# An antibody Fv against a bacterial PDZ domain

The surface this antibody covers on its target, a bacterial PDZ domain-containing protein, spans a strand, a helix and neighboring loops, with hydrophobic side chains among polar ones. Every structure and effect on binding here is a prediction, presumably a reasonable guess, and none is measured.

Target: MPYSIPRNTGVQIDIVVVGTPAFRANILDGDVIIKINSEDVVDVAGFRDQLARYAGQKVELGVIRGDESKALPITLNPPSQ

Starting Fv: VH: QVQLVQSGAEVKKPGSSVKVSCKASGGTFFEYAISWVRQAPGQGLEWMGWIITFEGSTNYAQKFQGRVIITADESSNTAYMELNSLKSEDTAVYYCAKNYGIVIRKPGGPPDENKDIWGQGTMVTVSS VL: DIVLTQTPLSLPVSLGDQASISCRSSQSLLSSNGNTYLHWYLQKPGQSPKLLIYKVSNRDSGVPDRFSGSGSGTDFTLKISRVEAEDLGVYFCSQLFVLPLGTFGAGTKLELK

Modelled complex:
Amino acid sequence: MPYSIPRNTGVQIDIVVVGTPAFRANILDGDVIIKINSEDVVDVAGFRDQLARYAGQKVELGVIRGDESKALPITLNPPSQ
Amino acid sequence: QVQLVQSGAEVKKPGSSVKVSCKASGGTFFEYAISWVRQAPGQGLEWMGWIITFEGSTNYAQKFQGRVIITADESSNTAYMELNSLKSEDTAVYYCAKNYGIVIRKPGGPPDENKDIWGQGTMVTVSS
Amino acid sequence: DIVLTQTPLSLPVSLGDQASISCRSSQSLLSSNGNTYLHWYLQKPGQSPKLLIYKVSNRDSGVPDRFSGSGSGTDFTLKISRVEAEDLGVYFCSQLFVLPLGTFGAGTKLELK
């Protein structure tokens, strides 16, 4: 079934810089992250906490690009010192 | 409005290290990439590196590779630039900047097209 | 690495003159999203750089319309239609965030004759 994206839900990446984990995961400028593994990504604050919990791990990001959804594997950077 | 406030001037001897801080007020660093740029007296701007805070990703100019460490501490809302093995040629004003091009944000929010914020600069003098 | 070459390095003017500053990139600054991330800064003595123009041609808030930017690909120009005393200082072109490394041009000093 097609699904609608709740307004103002998720985290948008404005610029993906070459050589970062997001770039290597094939995330593009303007992509909206709506899932990390089985968890919804609702806002920037929640995403920050999710990234901390999954630090150093390989996860799957659910991403909306235009009208399409994608599942993109990514290896997150390890925890900062 | 976000402001970036840097630590005070430092006088250092050759071979030592310096760690300059850059504290954000009126906002957080998590959404941004932070650049470090220096300017020797009478010279142009020289980009040193950046950190993308939400990823913890860094990149350094080749000239500084192995000598520079850029970090961010989200709990104190402060970014740091540490430059090791100082030489007299490292005498410069060091700036932190949140440059145009916010990295992450809430969908449907305003783009950060007009926000370019620089710290006041930190003079580091390296002399015998 | 990207090299940004500015010309001229020094630009003496009289107030009211038109001024033109060139910035040439060693490779294209066009991003996959269709934006070109070439920016212009003005630095006055004793101050931090201030953004004037972002993405080639967009004036930052509060920048007078006598400033204009143009160009594409590798060749870019900043023009000042009528130089005023407050415009004196050093102009830098820069590219940031499209490539993993940031770059500044060497600067162009706009100064009175």
């Amino acid at each position: 079934m097609p699904y609608s994206i709740p307004r103002n839900t998720g985290v948008q990446i404005d610029i993906v810089v070459v050589g970062t984990p997001a770039f290597r995961a094939n995330i593009l400028d303007g992509d909206v992250i709506i899932k990390i593994n089985s968890e919804d990504v609702v806002d920037v604050a929640g995403f920050r906490d999710q990234l901390a919990r999954y630090a150093g791990q390989k996860v799957e990001l659910g991403v909306i690009r235009g009208d399409e959804s994608k599942a993109l594997p990514i290896t997150l950077n390890p925890p900062s010192q | 409005q976000v402001q970036l406030v840097q630590s005070g001037a430092e006088v250092k001897k050759p071979g030592s290290s310096v760690k300059v801080s850059c504290k954000a007020s009126g906002g957080t660093f998590f959404e941004y990439a932070i650049s470090w740029v220096r300017q020797a007296p009478g010279q142009g701007l020289e980009w040193m590196g950046w950190i993308i805070t939400f990823e913890g990703s860094t990149n350094y100019a080749q000239k500084f590779q192995g000598r520079v460490i850029i970090t961010a501490d989200e709990s104190s809302n402060t970014a740091y630039m540490e430059l090791n093995s100082l030489k007299s040629e490292d005498t410069a004003v060091y700036y932190c900047a949140k440059n145009y091009g916010i990295v992450i944000r809430k969908p449907g929010g305003p783009p950060d097209e007009n926000k370019d914020i620089w710290g006041q600069g930190t003079m580091v003098t390296v002399s015998s | 690495d990207i090299v940004l070459t500015q010309t001229p390095l020094s630009l003496p003017v009289s107030l009211g003159d038109q001024a033109s500053i060139s910035c040439r990139s060693s490779q294209s600054l066009l991003s996959s999203n269709g934006n070109t991330y070439l920016h212009w800064y003005l630095q006055k003595p004793g101050q931090s750089p201030k953004l004037l123009i972002y993405k080639v041609s967009n004036r930052d808030s509060g920048v007078p319309d006598r400033f204009s930017g143009s160009g594409s690909g590798t060749d870019f120009t900043l023009k000042i239609s009528r130089v005023e005393a407050e415009d004196l200082g050093v102009y830098f072109c820069s590219q940031l965030f499209v490539l993993p490394l940031g770059t500044f041009g060497a600067g162009t000093k706009l100064e009175l004759k």

Numbering is sequential along each chain. Antibody residues are marked VH or VL, and unmarked residues belong to the target.

## 1. VH 30 and VL 99

What happens with VH p.Phe30Leu and VL p.Leu99Trp? The variant ranks lower than the starting design. VH Phe30 originally rests against Val44 and Arg48, while VL Leu99 grazes Val17. The variant cannot be placed reliably on the target, so contacts cannot explain the result.

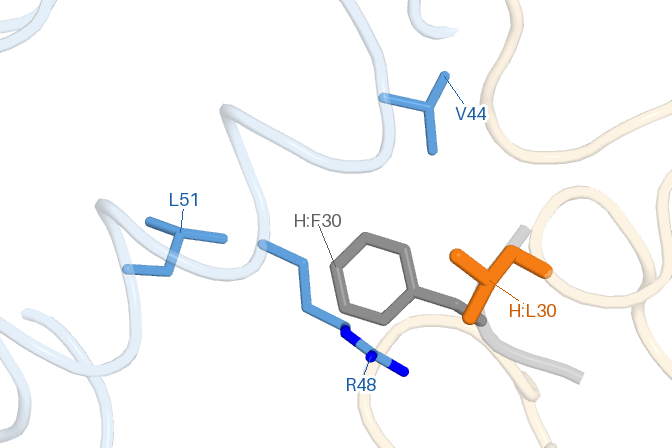
VH p.Phe30Leu near Val44, Arg48 and Leu51, with the old side chain gray, the new one orange and target residues blue. Only one of the repeated predictions is pictured each time, with dashes for its possible hydrogen bonds; the discussion ignores those that don't recur across predictions.

## 2. VH 56 and 57, VL 99

How does VH p.Gly56Arg/p.Ser57Glu with VL p.Leu99Gly fare? It is favored by the calculation and becomes the running best. Where glycine only brushed Asn77, VH Arg56 reaches Ala55 and Pro79 and hydrogen-bonds to the Asn77 and Pro78 backbone. VH Glu57 keeps serine's bond to Asn77 and adds contact with Thr20 and Pro21. VL 99 stays marginal. Longer side chains plausibly help by covering more surface.

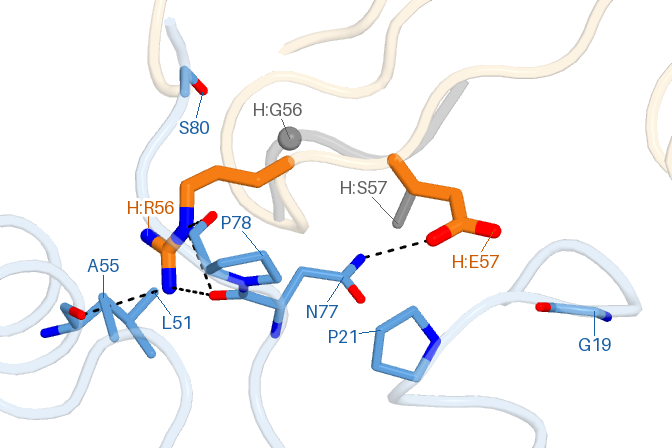
VH p.Gly56Arg/p.Ser57Glu near Pro21, Ala55, Asn77 and Pro78.

## 3. VH 102 and 107

What about VH p.Ile102Lys/p.Pro107Ala, in CDR-H3? This pair ranks higher and is carried forward. VH Lys102 gives up isoleucine's contact with Val17. VH Ala107 loses Asn8 and Thr9 but stays against Gly10 and Val32, and forms a backbone hydrogen bond with Gly10. Proline has no amide hydrogen to donate, which may explain the gain, though neither mutation is tested alone.

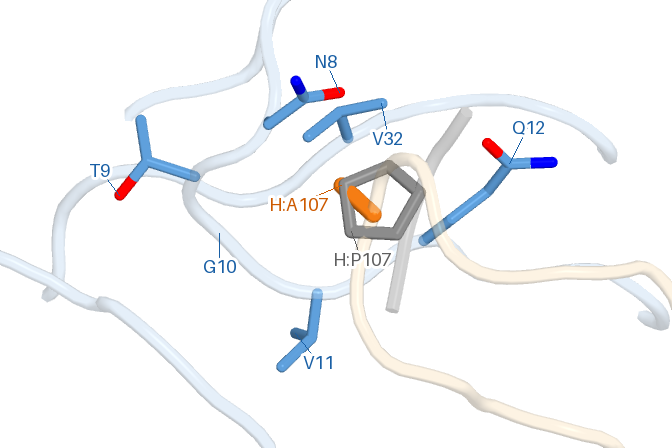
VH p.Pro107Ala beside Gly10 and Val32.

## 4. VH 55, VL 37 and 97

Where does VH p.Glu55Gly with VL p.Tyr37Leu/p.Phe97Leu land? It lands far lower than the running best. VH Glu55 hydrogen-bonds to Thr20, the Ala22 backbone and Asn77, whereas glycine merely skims Asn77. VL Leu37 loses an already faint contact, and VL Leu97 still meets Ile15 and Val17. The missing glutamate is the likeliest cause.

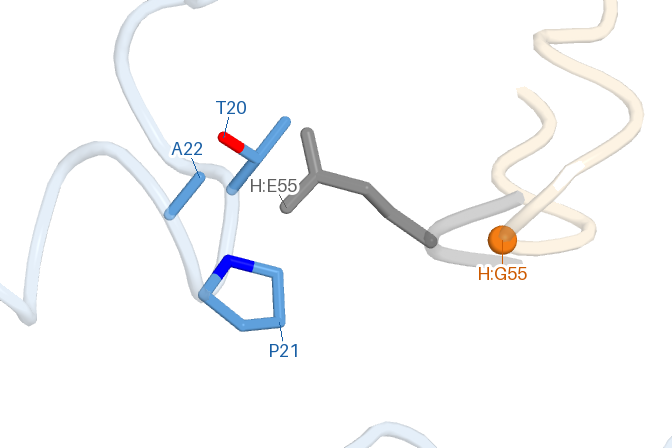
VH p.Glu55Gly beside Thr20, Pro21 and Ala22.

## 5. VH 105, 106 and 108, VL 37

What comes of VH p.Arg105Leu/p.Lys106Asp/p.Gly108Leu with VL p.Tyr37Asn? The calculation disfavors it. VH Leu105 keeps the backbone bond to Gln12 but cannot form arginine's salt bridge with Asp14. VH Asp106 trades a bond to the Asn8 backbone for one to Val44, and puts negative charge beside Asp43. VH Leu108 meets Thr9, and VL Asn37 has no stable contact. Poorer charge matching may be responsible.

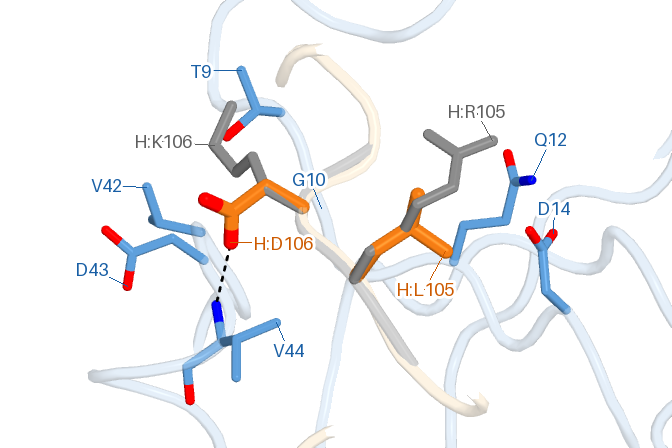
VH p.Arg105Leu/p.Lys106Asp near Gln12, Asp14, Asp43 and Val44.

## 6. VH 52, 57 and 105, VL 33

How does the calculation treat VH p.Ile52Phe/p.Glu57Arg/p.Arg105Lys with VL p.Asn33Thr? It strongly disfavors them. VH Phe52 loses isoleucine's contact with Val17, and VH Arg57 loses the hydrogen bond to Asn77. VH Lys105 preserves the Asp14 salt bridge and VL Thr33 the bond to Asp29, so suspicion falls mainly on the CDR-H2 mutations.

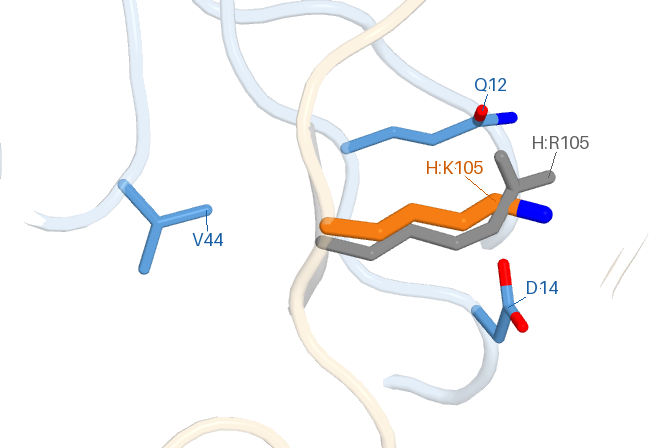
VH p.Arg105Lys beside Gln12 and Asp14.

## 7. VH 103 and 106, VL 33 and 97

What follows from VH p.Val103Ile/p.Lys106Gln with VL p.Asn33Ser/p.Phe97Tyr? The variant ranks higher and is the new running best. Lysine hydrogen-bonded to the Asn8 backbone, and VH Gln106 extends this to Gly10, Val42 and Val44. Its amide can both donate and accept, which probably suits this exposed backbone. The other mutations preserve their contacts, with Asp14, Ile15, Val17 and Asp29, but may also contribute.

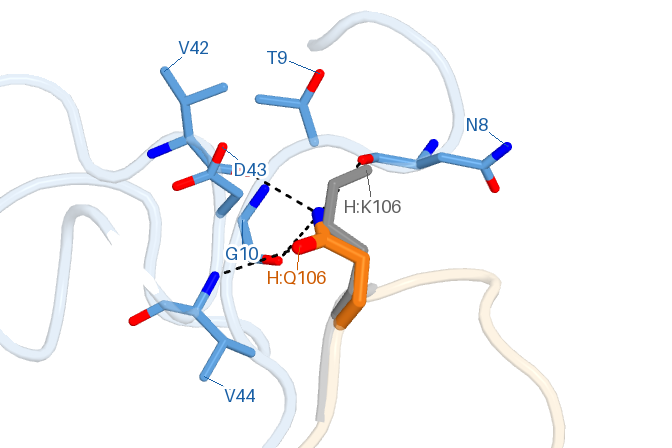
VH p.Lys106Gln among Asn8, Gly10, Val42 and Val44.

## 8. VH 31, 52, 103 and 104

And VH p.Glu31Arg/p.Ile52Trp/p.Ile103Trp/p.Ile104Lys? This set ranks much lower. The original residues touch Val44, Val17, Ile15 and the Val11 and Ile13 pair, respectively. No trustworthy arrangement emerges for the variant, so crowding by tryptophan and a charge in a hydrophobic site remain conjectures.

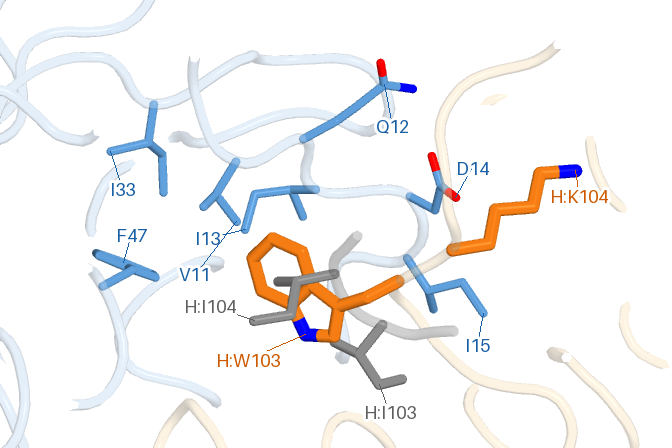
VH p.Ile103Trp/p.Ile104Lys laid onto the earlier design's pose, near Val11, Ile13 and Ile15.

## 9. VH 56 and 103, VL 98

What does VH p.Arg56Tyr/p.Ile103Leu with VL p.Val98Leu do? It ranks about level, and the running best stands. VH Tyr56 loses arginine's side-chain hydrogen bonds but lies against Pro78 and Pro79, where a ring may compensate. VH Leu103 reproduces isoleucine's contacts, and VL 98 remains at the fringe near Val18.

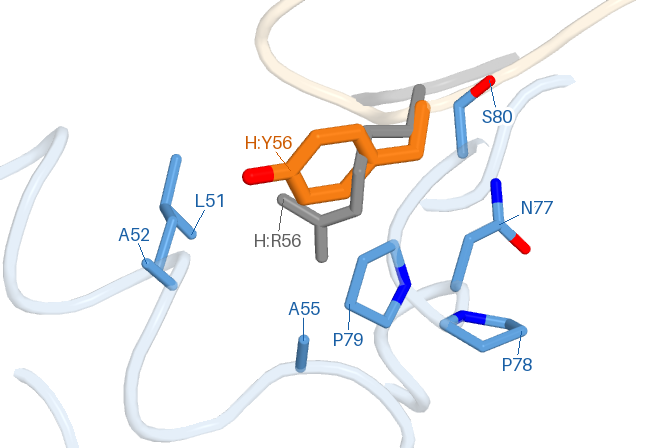
VH p.Arg56Tyr beside Asn77, Pro78 and Pro79.

## 10. VH 54 and 103

How about VH p.Phe54Leu/p.Ile103Gly? The pair is heavily disfavored. VH Phe54 nestles among Ile13, Phe47 and Leu51, and leucine retains only Leu51. VH Gly103 keeps the backbone bond to Asp14 but loses Ile15. Both mutations remove hydrophobic surface, and glycine may also loosen the loop.

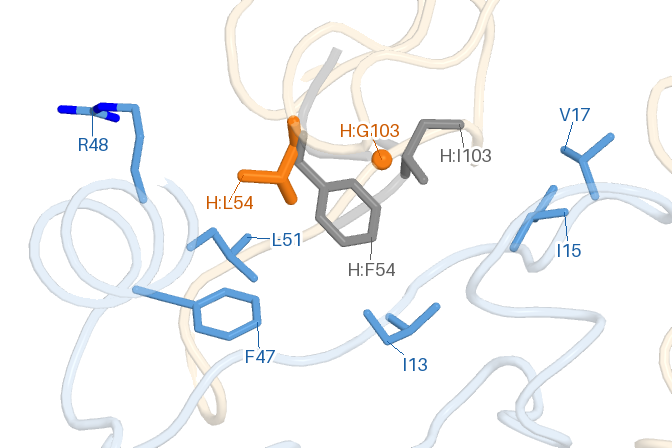
VH p.Phe54Leu/p.Ile103Gly near Ile13, Ile15, Phe47 and Leu51.

## 11. VH 55 and 102, VL 97

Where do VH p.Glu55Tyr/p.Lys102Tyr and VL p.Tyr97Leu rank? Together they rank far lower. VH Tyr55 touches Thr20 and Pro21 but makes none of glutamate's hydrogen bonds, and neighboring VH Arg56 loses bonds too. Contacts at VH 102 and VL 97 are unchanged. A carboxylate probably suits the free backbone amides where the target's short helix begins.

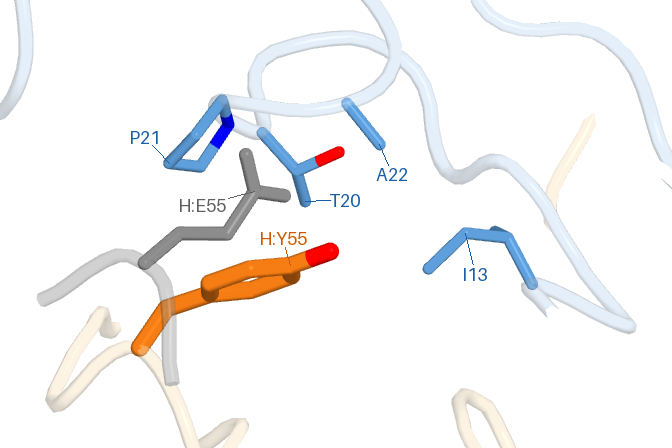
VH p.Glu55Tyr beside Thr20, Pro21 and Ala22.

## 12. VH 29, 55 and 57

What is the result of VH p.Phe29Leu/p.Glu55Phe/p.Glu57Ser? The variant ranks lower. VH Phe55 covers Thr20 through Ala22 and keeps its backbone bond to Asn77, but its ring cannot replace the carboxylate's hydrogen bonds. VH Ser57 holds Asn77 while losing Thr20. VH 29 has no lasting target contact either way. Covering this site appears insufficient without polar partners.

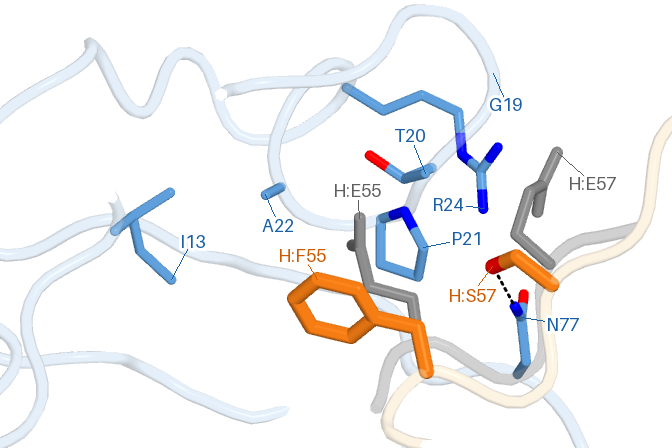
VH p.Glu55Phe/p.Glu57Ser near Thr20, Pro21, Ala22 and Asn77.

## 13. VH 54 and 56, VL 97 and 100

How do VH p.Phe54Leu/p.Arg56Ser and VL p.Tyr97Arg/p.Pro100Gln compare? They are disfavored. VH Leu54 only grazes Phe47 and Leu51, and VH Ser56 retains just the backbone bond to Asn77. VL Arg97 leaves Ile15 and Val17, a patch ill suited to charge, while VL Gln100 loses a slight touch on Val18. The cost is probably shared.

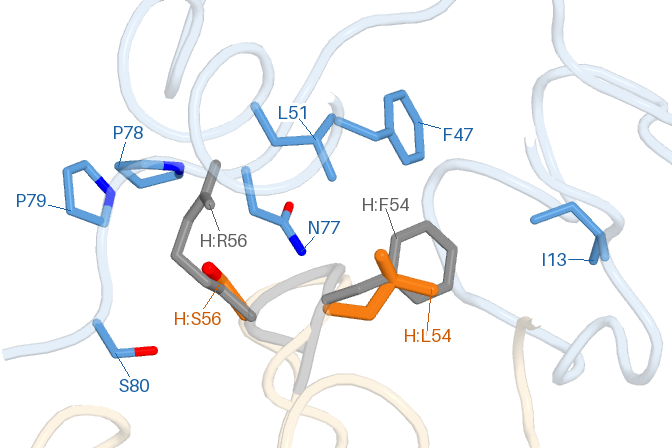
VH p.Phe54Leu/p.Arg56Ser near Phe47, Leu51, Asn77 and Pro79.

## 14. VH 54, 101 and 105, VL 100

What of VH p.Phe54Leu/p.Gly101Gln/p.Arg105Ile with VL p.Pro100Ser? This variant falls much lower in rank. VH Leu54 misses Ile13, VH Ile105 forfeits the Asp14 salt bridge, and VL Ser100 drifts from Val18. VH Gln101 gains bonds to Asp14 and contact with Ile15, but VH Ile103 loses its side-chain contact there. The additions apparently fail to cover the losses.

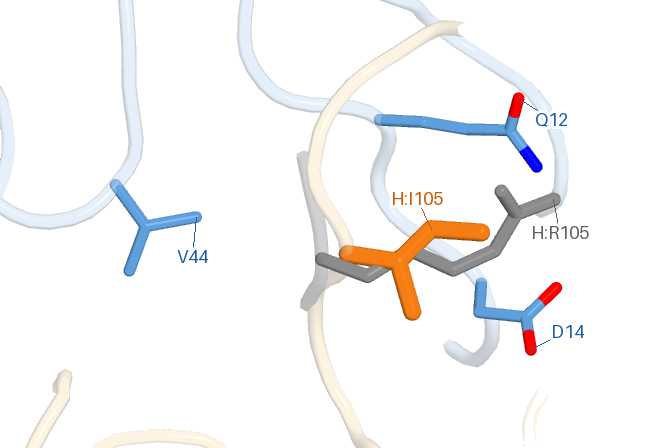
VH p.Arg105Ile beside Gln12 and Asp14.

## 15. VH 52, 103 and 106, VL 98

What happens with VH p.Ile52Asp/p.Ile103Tyr/p.Gln106Val and VL p.Val98Gln? The calculation strongly disfavors the combination. VH Asp52 abandons Val17, and VH Tyr103 loses Ile15. VH Val106 touches Asn8 and Thr9 but has no side-chain amide for hydrogen bonding. VL Gln98 stays peripheral. Any of the VH mutations could explain the drop.

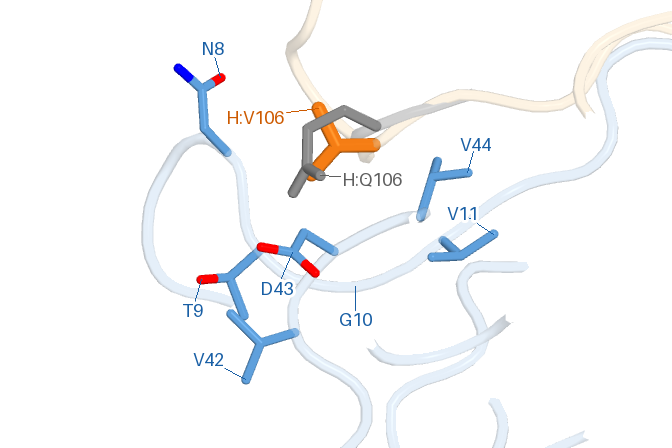
VH p.Gln106Val near Asn8, Thr9, Gly10 and Val42.

## What the target wants

The overall best is variant 7, which ranks far higher than the start and has a confidently predicted interface. It carries VH p.Gly56Arg/p.Ser57Glu/p.Ile102Lys/p.Val103Ile/p.Lys106Gln/p.Pro107Ala and VL p.Asn33Ser/p.Phe97Tyr/p.Leu99Gly.

Final Fv: VH: QVQLVQSGAEVKKPGSSVKVSCKASGGTFFEYAISWVRQAPGQGLEWMGWIITFERETNYAQKFQGRVIITADESSNTAYMELNSLKSEDTAVYYCAKNYGKIIRQAGGPPDENKDIWGQGTMVTVSS VL: DIVLTQTPLSLPVSLGDQASISCRSSQSLLSSSGNTYLHWYLQKPGQSPKLLIYKVSNRDSGVPDRFSGSGSGTDFTLKISRVEAEDLGVYFCSQLYVGPLGTFGAGTKLELK

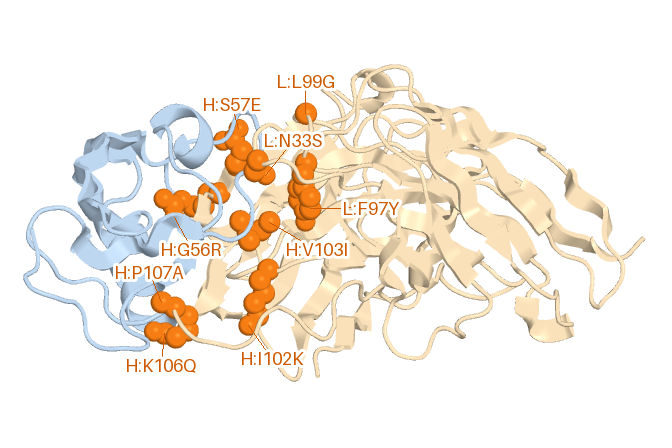
The final complex, with the target pale blue, the antibody pale orange and side chains that differ from the start as orange spheres.

The predictions favor a CDR-H3 that pairs its backbone with the target from Gly10 to Ile15. That loop suits aliphatic side chains at VH 103 and 104, a positive charge at VH 105 for Asp14, glutamine at VH 106 and alanine at VH 107.

In CDR-H2, they favor isoleucine at VH 52 against Val17, phenylalanine at VH 54 among Ile13, Phe47 and Leu51, and glutamate at VH 55 and 57 near Thr20 and Asn77. VH 56 accepts arginine or tyrosine beside Pro79. The light chain adds a hydrophobic side chain at VL 97 for Ile15 and Val17, and a small polar one at VL 33 for Asp29.

Because mutations come in groups, individual roles remain inferences. The predictions argue against removing the VH 55 carboxylate or the VH 105 charge, shrinking VH 54, placing glycine or bulky rings at VH 103, and putting charges against the hydrophobic patches.